# Predicted effects of side-chain replacements in a 66-residue minibinder against an RNA ligase/cyclic nucleotide phosphodiesterase

The target is the RNA ligase/cyclic nucleotide phosphodiesterase from Chloropicon.

Target sequence: MTGETTTSPRTRTREGGKQQQYSLWITPQGRTGEGLGQIIGELAGKYETESFEPHVTLLSVFELQQEDLKSVEDSLSELARGTSPFEITLGSVVSGASFFQCVFLLCPVDGAPNADLVQLHQSVRKVLEGNEAVKVSLANPNYMPHLSLLYSGVQGEEKEGAKGQASAMLRERLPAEGGSSLSFGVRSFELYETPMGTGDNSTKSWRRVASFDLGG

Starting binder sequence: MSYEERLYRLLKRRMPLGSDEEIQFELRAVVSYMKEKYDLDDIEAFSDEELEEVIDEFPNSPEFLI

A model of the two together, with the target as the first chain:
């Protein structure tokens, strides 16, 4: 285990620019987006935690210098123009072991329902990993897409209760017709500034900085 | 027993109410974290105690989660 030192070359800013942290998200629109937003807000109120915009993670946090943002946005716009709109299918409501993966909907990745989502993720990684201006130091190499409904430190039976409440809200407000899974169309993806590492687990500084319309 | 099988059993102890689907998702997340942080040969040699330390360490890296 490494001890603390006064300075590490890995923590200093290279080339004189400020490193900022970003994420790529897909934000559900229309009735589904509004309903998920309402559920997220109500759960946040009930469990006394912060609300956030509903999203499926397309690419986890990555870093780049602010002066390189335009180049990255141009590359992502080009990728988006070459990508046809598709659908995301949401799966089970599940719970995890951490604050930022407390209660969430899975996006199943085995099989056809979300193959286009997986393909877009792979294309985004290729674009960013091929761009010398981008530091992809925080990217998760195994893609596990999900849509969070609650960020909280609750544990045990309280977390199981939160999962049950989320499931009930989904059934009541966003029922899937004919027994099919909840799904939504994807016509864009978004770049968010998502500063991490402050230690307070706050979502208040997260904000959208760009949107990239898919072609078609 | 592979490190993944040992990790699953350790995660199940920490998630006693967790379904197999939930524990498998957490397992994949922790394995991804380990592979980004450590060499495969080192991971395969981890003791159960070292695996438990990884489980405790993983939630402190929220950038893998959002």
């Amino acid at each position: 285990m490494t001890g603390e030192t006064t300075t590490s070359p890995r923590t200093r800013t290279r080339e004189g620019g400020k490193q900022q942290q970003y994420s790529l998200w897909i934000t559900p629109q229309g009735r589904t987006g509004e309903g998920l937003g309402q559920i997220i807000g109500e759960l946040a109120g009930k469990y006394e935690t912060e609300s956030f915009e509903p999203h499926v993670t397309l690419l986890s946090v990555f870093e780049l210098q602010q002066e390189d943002l335009k180049s990255v946005e141009d590359s992502l716009s080009e990728l988006a123009r070459g990508t046809s709109p598709f659908e995301i299918t949401l799966g089970s409501v599940v719970s995890g072991a951490s604050f930022f993966q407390c209660v969430f909907l899975l996006c199943p990745v085995d099989g056809a329902p979300n193959a286009d989502l997986v393909q877009l993720h792979q294309s985004v990684r290729k674009v960013l990993e091929g761009n010398e201006a981008v530091k992809v130091s925080l990217a998760n190499p195994n893609y596990m897409p999900h849509l969070s409904l609650l960020y909280s430190g609750v544990q045990g039976e309280e977390k199981e209760g939160a999962k049950g409440q989320a499931s009930a809200m989904l059934r009541e407000r966003l029922p899937a017709e004919g027994g099919s899974s909840l799904s939504f169309g994807v016509r864009s993806f978004e770049l968010y500034e998502t500063p991490m590492g402050t230690g307070d687990n706050s979502t208040k500084s997260w904000r959208r900085v760009a949107s990239f319309d898919l072609g078609g | 027993m592979s490190y993944e099988e040992r990790l699953y059993r350790l995660l199940k102890r920490r998630m006693p109410l967790g379904s197999d689907e939930e524990i498998q998702f957490e397992l994949r997340a922790v394995v991804s974290y380990m592979k980004e942080k450590y060499d495969l040969d080192d991971i395969e040699a981890f003791s159960d105690e070292e695996l438990e330390e990884v489980i405790d360490e993983f939630p402190n890296s929220p950038e893998f989660l959002i």

All structures and binding outcomes below are computed, not measured, so experiments could well give different answers.

Trial 1. Predicted effect on affinity, F25W/L65Q: detrimental, by a plain margin against the baseline, here the starting design. Binder Phe25, in helix 2, lies against target Gln101, Phe104, Leu106 and Met144, and Trp25 keeps all four contacts. Leu65, in the C-terminal loop, packs on Phe100 and Gln101 while its backbone hydrogen-bonds to His146; Gln65 keeps only a backbone hydrogen bond, now to Gln101. The binder shifts, and Pro62 loses Met196 while Glu63 loses Val61. The lost packing at position 65 may contribute, but the trial does not separate the two replacements. The baseline is unchanged.

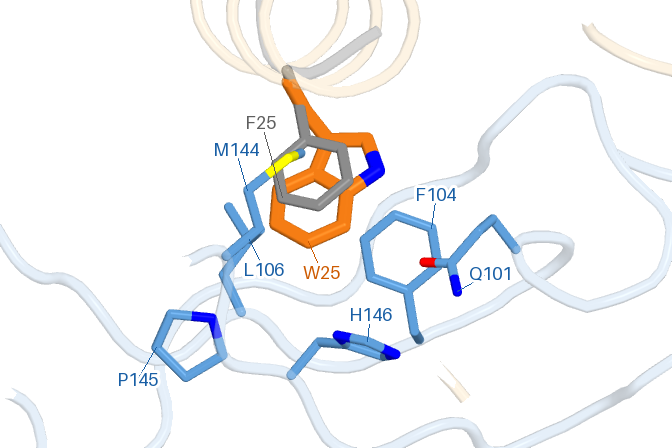
Close-up of F25W, with the old side chain in gray, the new one in orange and target residues including Gln101, Phe104, Leu106 and Met144 in blue. Only one of the repeated predictions is pictured each time, with dashes for its possible hydrogen bonds; some don't hold up in repeat predictions, and the text doesn't count them.

Trial 2. Modeling suggests that, upon S32K/E63N, the binder loses a large part of its affinity for the target. In the baseline, Ser32 in helix 2 hydrogen-bonds to target Asn140, and Glu63 in the C-terminal loop packs on Val61. With Lys32 and Asn63 the model finds no dependable placement for the binder, so there are no new contacts to compare and the cause stays open. The baseline is unchanged.

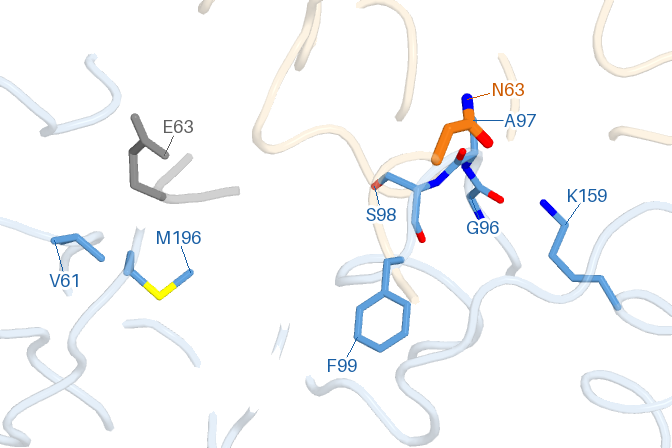
Close-up of E63N, laid onto the earlier design's pose, with target residues including Val61, Ala97, Ser98 and Met196.

Trial 3. If F25Y/S32N is tested, the prediction is that it comes out far ahead of the baseline. Tyr25 keeps the packing of Phe25 on target Phe104, Leu106 and Met144, though not on Gln101. Its side chain adds hydrogen bonds to His146 and to the backbone of Met144. Asn32 keeps the bond of Ser32 to Asn140, adds others to Asn142 and its backbone, and packs on Pro141 and Asn142. A likely reason is that both new side chains add polar contacts without giving up most of the old ones; how much each contributes is not resolved. Both replacements carry forward into the new baseline.

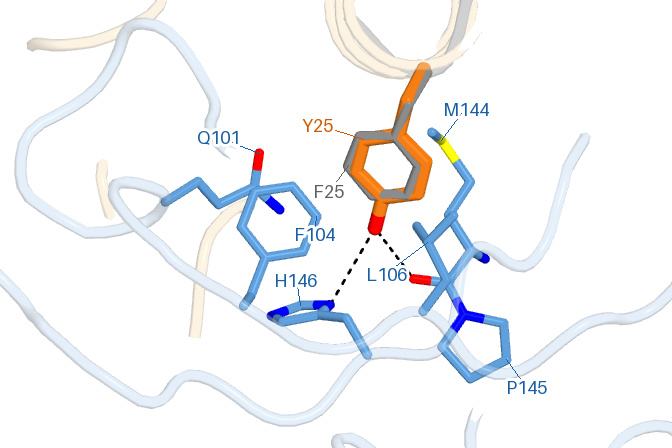
Close-up of F25Y, with target residues including Phe104, Leu106, Met144 and His146.

Trial 4. Predicted annotation for L17H/I66V: affinity-reducing, by a plain margin. Leu17, in the loop before helix 2, packs on target Gly156, Glu157 and Glu160; His17 reaches only Glu160. Ile66, the last binder residue, packs on Val61, Phe100, Thr194, Met196 and Trp206, and its backbone hydrogen-bonds to Trp25, His55 and Thr57. Val66 keeps Phe100, Met196, Trp206 and the bond to Thr57. The binder also shifts. Valine is smaller than isoleucine and probably fills this greasy pocket less well, though L17H may share the blame. The baseline is unchanged.

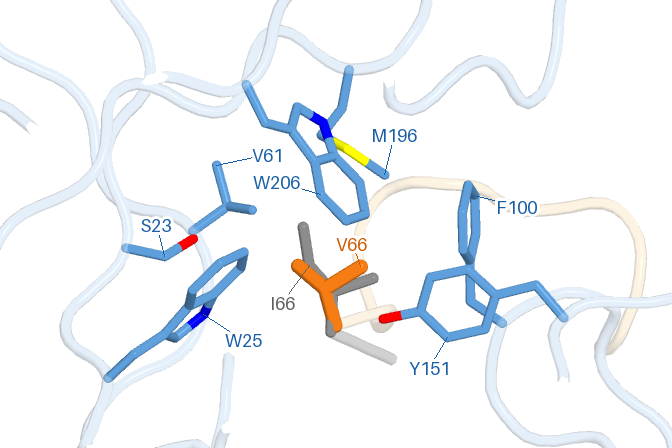
Close-up of I66V, with target residues including Trp25, Val61, Phe100, Met196 and Trp206.

Trial 5. Y25H/D42L in the binder: likely a much poorer binder than the baseline, according to the model. His25 still packs on target Phe104, Leu106 and Met144, but the bonds of Tyr25 to His146 and the Met144 backbone are gone, replaced by one to Gln101. Position 42, in helix 3, has no steady target contact with either Asp or Leu. The lost tyrosine hydrogen bonds are the likeliest visible cause, although D42L is not tested apart from Y25H. The baseline is unchanged.

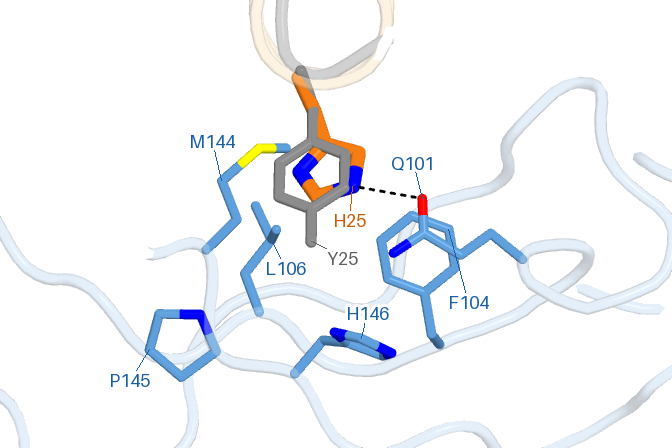
Close-up of Y25H, with target residues including Gln101, Phe104, Leu106, Met144 and His146.

Trial 6. Relative to the baseline, R28Q/K37F is predicted to bind better, by a plain margin. Both positions are in helix 2. Arg28 packs on target Met144, and Gln28 packs on Met144 and Asn142. Lys37 has no steady contact, whereas Phe37 packs on Arg12. The binder shifts a little, and Asn32 now also packs on Asn140. Lys37 has the same charge as Arg12, so an uncharged aromatic ring is probably the better neighbor; any share due to R28Q is unresolved. Both replacements join the baseline.

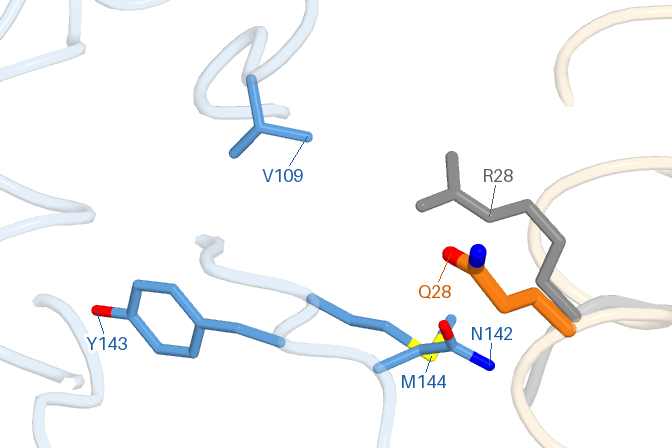
Close-up of R28Q, with target residues including Asn142 and Met144.

Trial 7. Predicted effect on affinity, K35E/F37K: detrimental, by a plain margin. Lys35, in helix 2, packs on target Pro141; Glu35 makes only faint contact with Arg12, Ala139 and Pro141. At position 37, the packing of Phe on Arg12 gives way to a hydrogen bond between the two backbones. Glu63 also loses its contact with Met196. The return of a positive charge beside Arg12 probably counts against the design, but K35E changes at the same time. The baseline keeps Lys35 and Phe37.

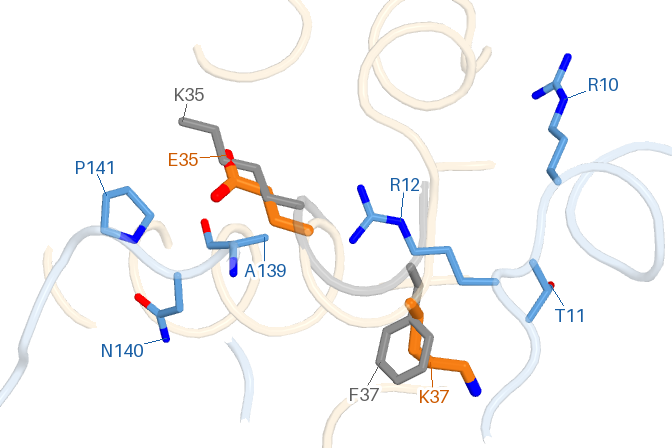
Close-up of F37K and K35E, with target residues including Arg12, Ala139 and Pro141.

Trial 8. Modeling suggests that, upon E26Y/S61E, the binder loses much of its affinity for the target. Glu26, in helix 2, packs on target Ala97, and its side chain hydrogen-bonds to the Ala97 backbone. Ser61, in the C-terminal loop, only grazes Arg12. The changed binder has no trustworthy modeled position, so its contacts cannot be read. Tyrosine is bulkier than glutamate and may not fit at position 26, but that is a guess, and S61E could also matter. The baseline is unchanged.

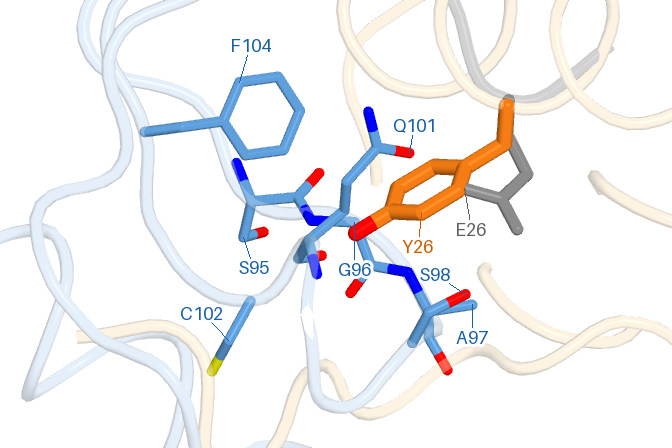
Close-up of E26Y, laid onto the earlier design's pose, with target residues including Ser95, Gly96, Ala97 and Ser98.

Trial 9. If E26F/E50Y is tested, it is expected to come out far behind the baseline. Glu26 makes the same Ala97 contacts as before, while Glu50, in helix 4, touches nothing on the target steadily. Again the model cannot settle where the binder sits. Phenylalanine has no polar group with which to replace the hydrogen bond of Glu26, which may be part of the cause; the contribution of E50Y is unknown. The baseline is unchanged.

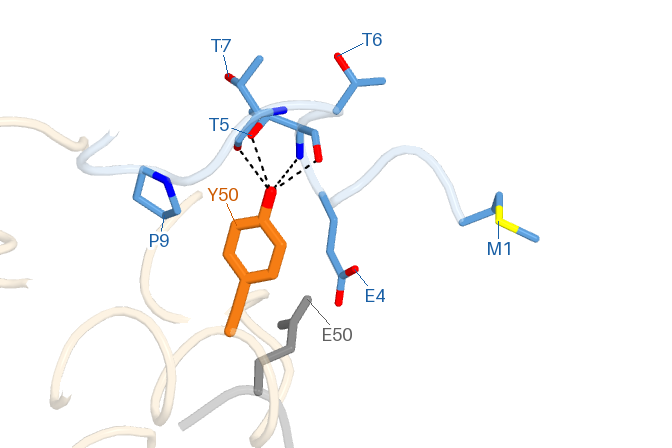
Close-up of E50Y, with target residues including Met1, Glu4, Thr5 and Pro9.

Trial 10. Predicted annotation for E22Y/Y25M: strongly affinity-reducing. Glu22, in helix 2, packs on target Val94, hydrogen-bonds to Ser95 and its backbone, and forms a salt bridge with Lys163, despite lying near the like-charged Glu160. Tyr25 provides the packing and hydrogen bonds gained in trial 3. With both replaced, no clear binding position emerges. Tyrosine has no negative charge to pair with Lys163, a plausible cause, but the loss of Tyr25 is not separated from it. The baseline is unchanged.

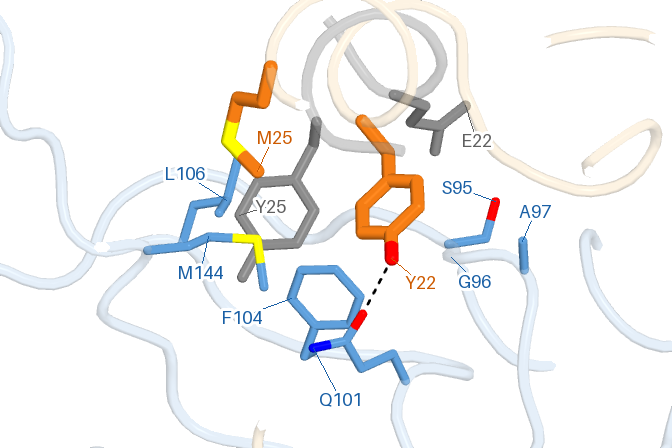
Close-up of E22Y and Y25M, with target residues including Ser95, Ala97, Phe104, Leu106 and Met144.

Trial 11. E53T/P62M in the binder: predicted to be a poorer binder than the baseline, by a plain margin. Glu53, in helix 4, has no steady contact, while Thr53 packs on target Pro9, as Tyr38 and Val54 now do. Pro62, in the C-terminal loop, packs on Phe100 and Met196; Met62 keeps Phe100 but exchanges Met196 for Ser98. Asn32 no longer packs on Asn140. The new contacts at Pro9 evidently do not make up the difference, and the lost greasy contact with Met196 may be one reason. The baseline is unchanged.

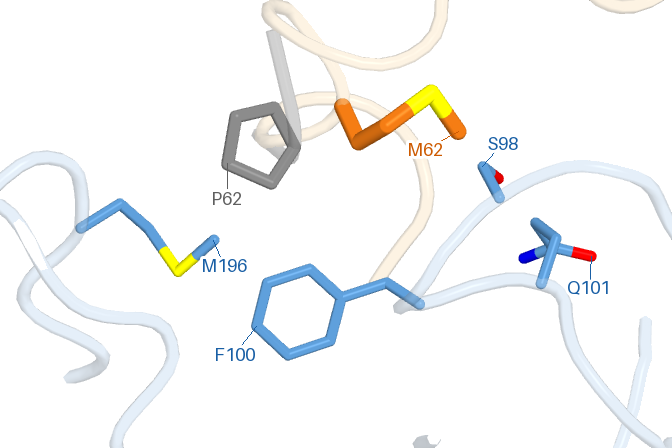
Close-up of P62M, with target residues Ser98, Phe100, Gln101 and Met196.

Trial 12. Relative to the baseline, L17S/E21H is predicted to bind far worse. Leu17 packs on target Gly156, Glu157 and Glu160, and Glu21, in helix 2, packs on Leu106. The model offers no reliable arrangement for the changed binder. Serine is smaller and more polar than leucine, so it probably packs less well at position 17, but the effect of E21H cannot be told apart. The baseline is unchanged.

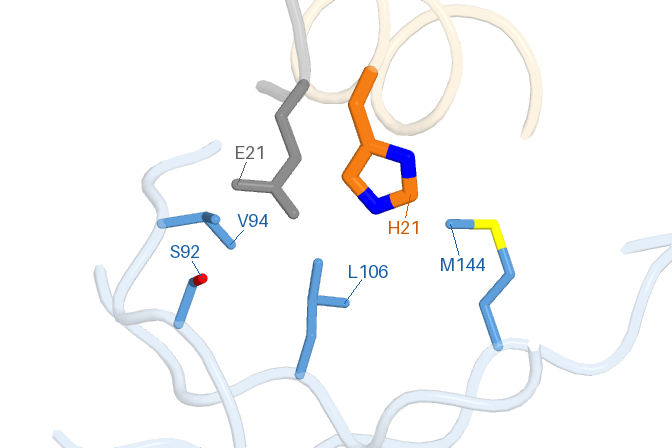
Close-up of E21H, with target residues Ser92, Val94, Leu106 and Met144.

Trial 13. Predicted effect on affinity, A29Y/P62L: strongly detrimental. Ala29, in helix 2, packs on target Met144; Tyr29 packs on Ala139 and Asn140 instead. Leu62 only brushes Ser98, Gln101 and Met144, without the packing of Pro62 on Phe100 and Met196. The binder as a whole settles in a different pose. Tyrosine is much larger than alanine and may force this move, though P62L could contribute. The baseline is unchanged.

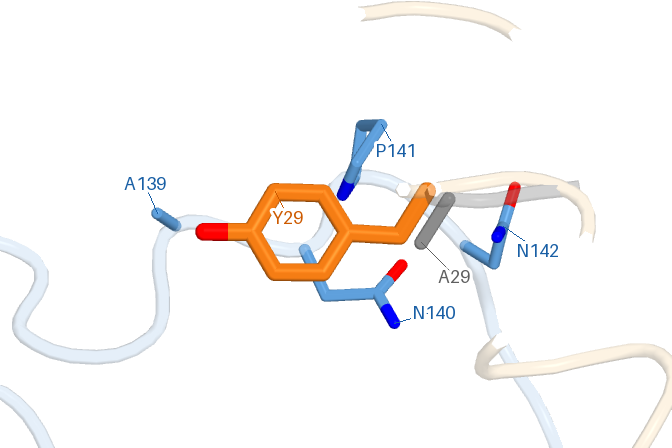
Close-up of A29Y, with the old binder laid onto the new pose and target residues Ala139, Asn140, Pro141 and Asn142.

Trial 14. Modeling suggests that, upon F37A/F64S, the binder loses affinity for the target, by a plain margin. Ala37 gives up the packing of Phe37 on target Arg12 and merely skims Thr11. Phe64, in the C-terminal loop, lightly touches Arg14, Ser60, Ser137 and Asn140; Ser64 touches only Ser60. The binder shifts, Pro62 loses Phe100 and Met196, and Glu63 loses Val61. Both new side chains are smaller and probably cover less of the target. The baseline is unchanged.

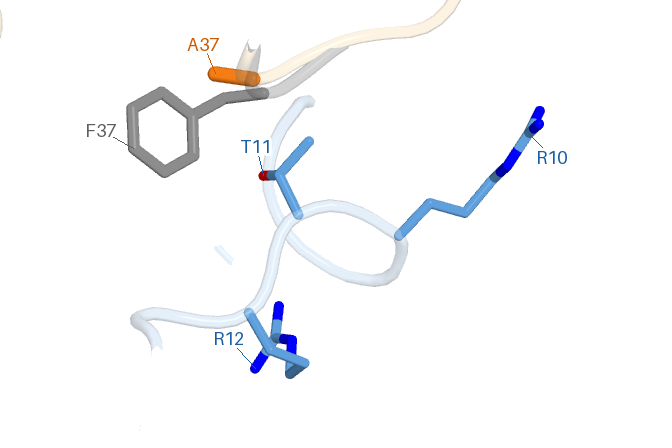
Close-up of F37A, with target residues Arg10, Thr11 and Arg12.

Trial 15. If P59I/L65Q is tested, the prediction places it ahead of the baseline, by a plain margin. Pro59, in helix 4, lightly touches target Ser98, whereas Ile59 packs on Ala97. Gln65 keeps the packing of Leu65 on Phe100 and Gln101, adds Ser98, and hydrogen-bonds to Ser98 through its side chain; its backbone bonds to Gln101 and His146. Met15 gains Gly96 and Ala97, and Ile66 gains packing on Trp25. In exchange, Tyr25 loses its bond to His146, Asn32 loses one to Asn142, and Glu63 loses Met196. The polar end of Gln65 probably suits Ser98. L65Q also appears in trial 1, without this contact, so its value seems to depend on the surroundings. Both replacements join the baseline.

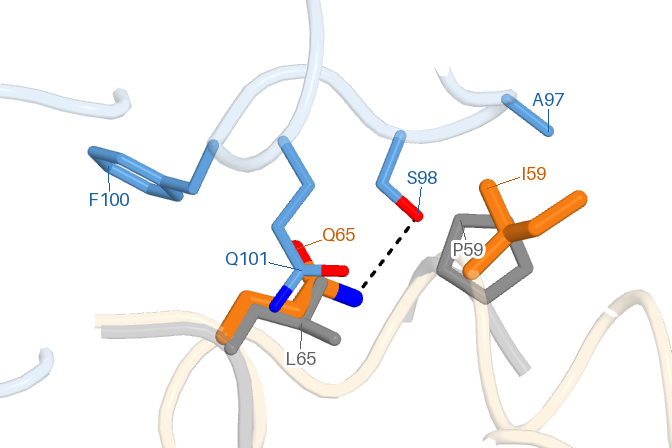
Close-up of L65Q and P59I, with target residues Ala97, Ser98, Phe100 and Gln101.

Trial 16. Predicted annotation for E36D/V54A: affinity-neutral, about level with the baseline. Glu36, in helix 2, packs on target Ser137, and its side chain hydrogen-bonds to the Ala139 backbone. Asp36 keeps that bond and adds one to Ser137. Position 54, in helix 4, has no steady contact before or after. The retained negative charge and hydrogen bond probably explain the small effect. The baseline keeps Glu36 and Val54.

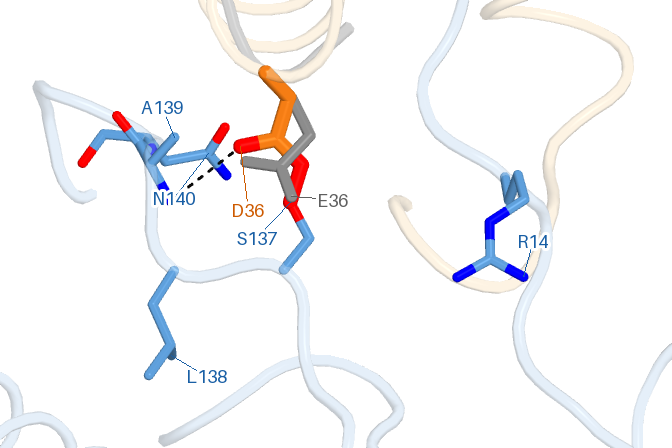
Close-up of E36D, with target residues including Ser137, Leu138 and Ala139.

Trial 17. E22D/D42W in the binder: predicted to be on par with the baseline. Asp22 keeps the packing on target Val94, the hydrogen bonds to Ser95 and its backbone, and the salt bridge with Lys163, and it also packs on Ser95. It still lies near Glu160. Trp42, like Asp42, has no steady contact. Glu21 gains a hydrogen bond to Ser92 and packing on Val94, with no predicted benefit. Aspartate carries the same charge as glutamate, which probably preserves the interaction. The baseline keeps Glu22 and Asp42.

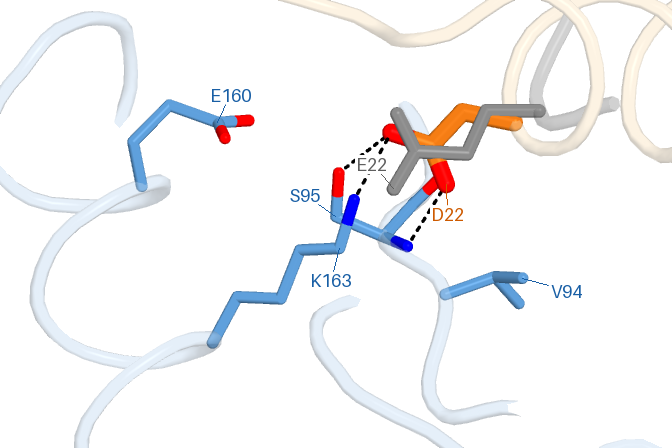
Close-up of E22D, with target residues Val94, Ser95, Glu160 and Lys163.

The best design overall is therefore the baseline set in trial 15, which carries F25Y, R28Q, S32N, K37F, P59I and L65Q. It is predicted to bind far better than the starting design.

Final binder sequence: MSYEERLYRLLKRRMPLGSDEEIQYELQAVVNYMKEFYDLDDIEAFSDEELEEVIDEFINSPEFQI

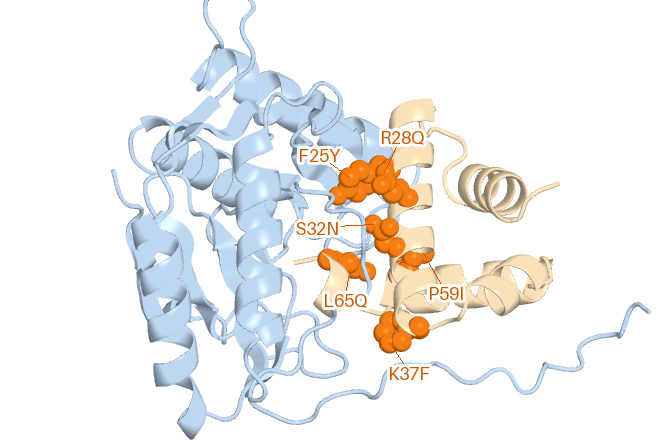
The whole final complex, with the target in pale blue, the binder in pale orange and the side chains that differ from the start as orange spheres.

The predictions favor a binder whose helix 2 carries much of the interface. Position 22 favors an acid: Glu and Asp both pair with target Lys163 and Ser95, and the one uncharged replacement falls in a far weaker pair. Position 25 favors tyrosine, whose ring packs on Phe104, Leu106 and Met144 while its side chain hydrogen-bonds to the Met144 backbone; the pairs containing Trp, His or Met there all do worse. Position 26 favors glutamate beside Ala97, since both pairs with an aromatic residue fare far worse. Asparagine suits position 32, near Asn140 and Asn142, and phenylalanine suits position 37, against Arg12, where Lys and Ala both accompany losses.

Around the helix, the predictions favor leucine at 17, proline at 62 and isoleucine at 66 for greasy packing, with isoleucine at 59 and glutamine at 65 near Ala97 and Ser98. What they disfavor is a positive charge beside Arg12, a large side chain in place of Ala29, and smaller or more polar groups where Leu17 and Ile66 pack. Extra contacts alone are a poor guide, as trials 11 and 17 show. Because every trial pairs two replacements, each of these preferences remains an inference, not an isolated effect.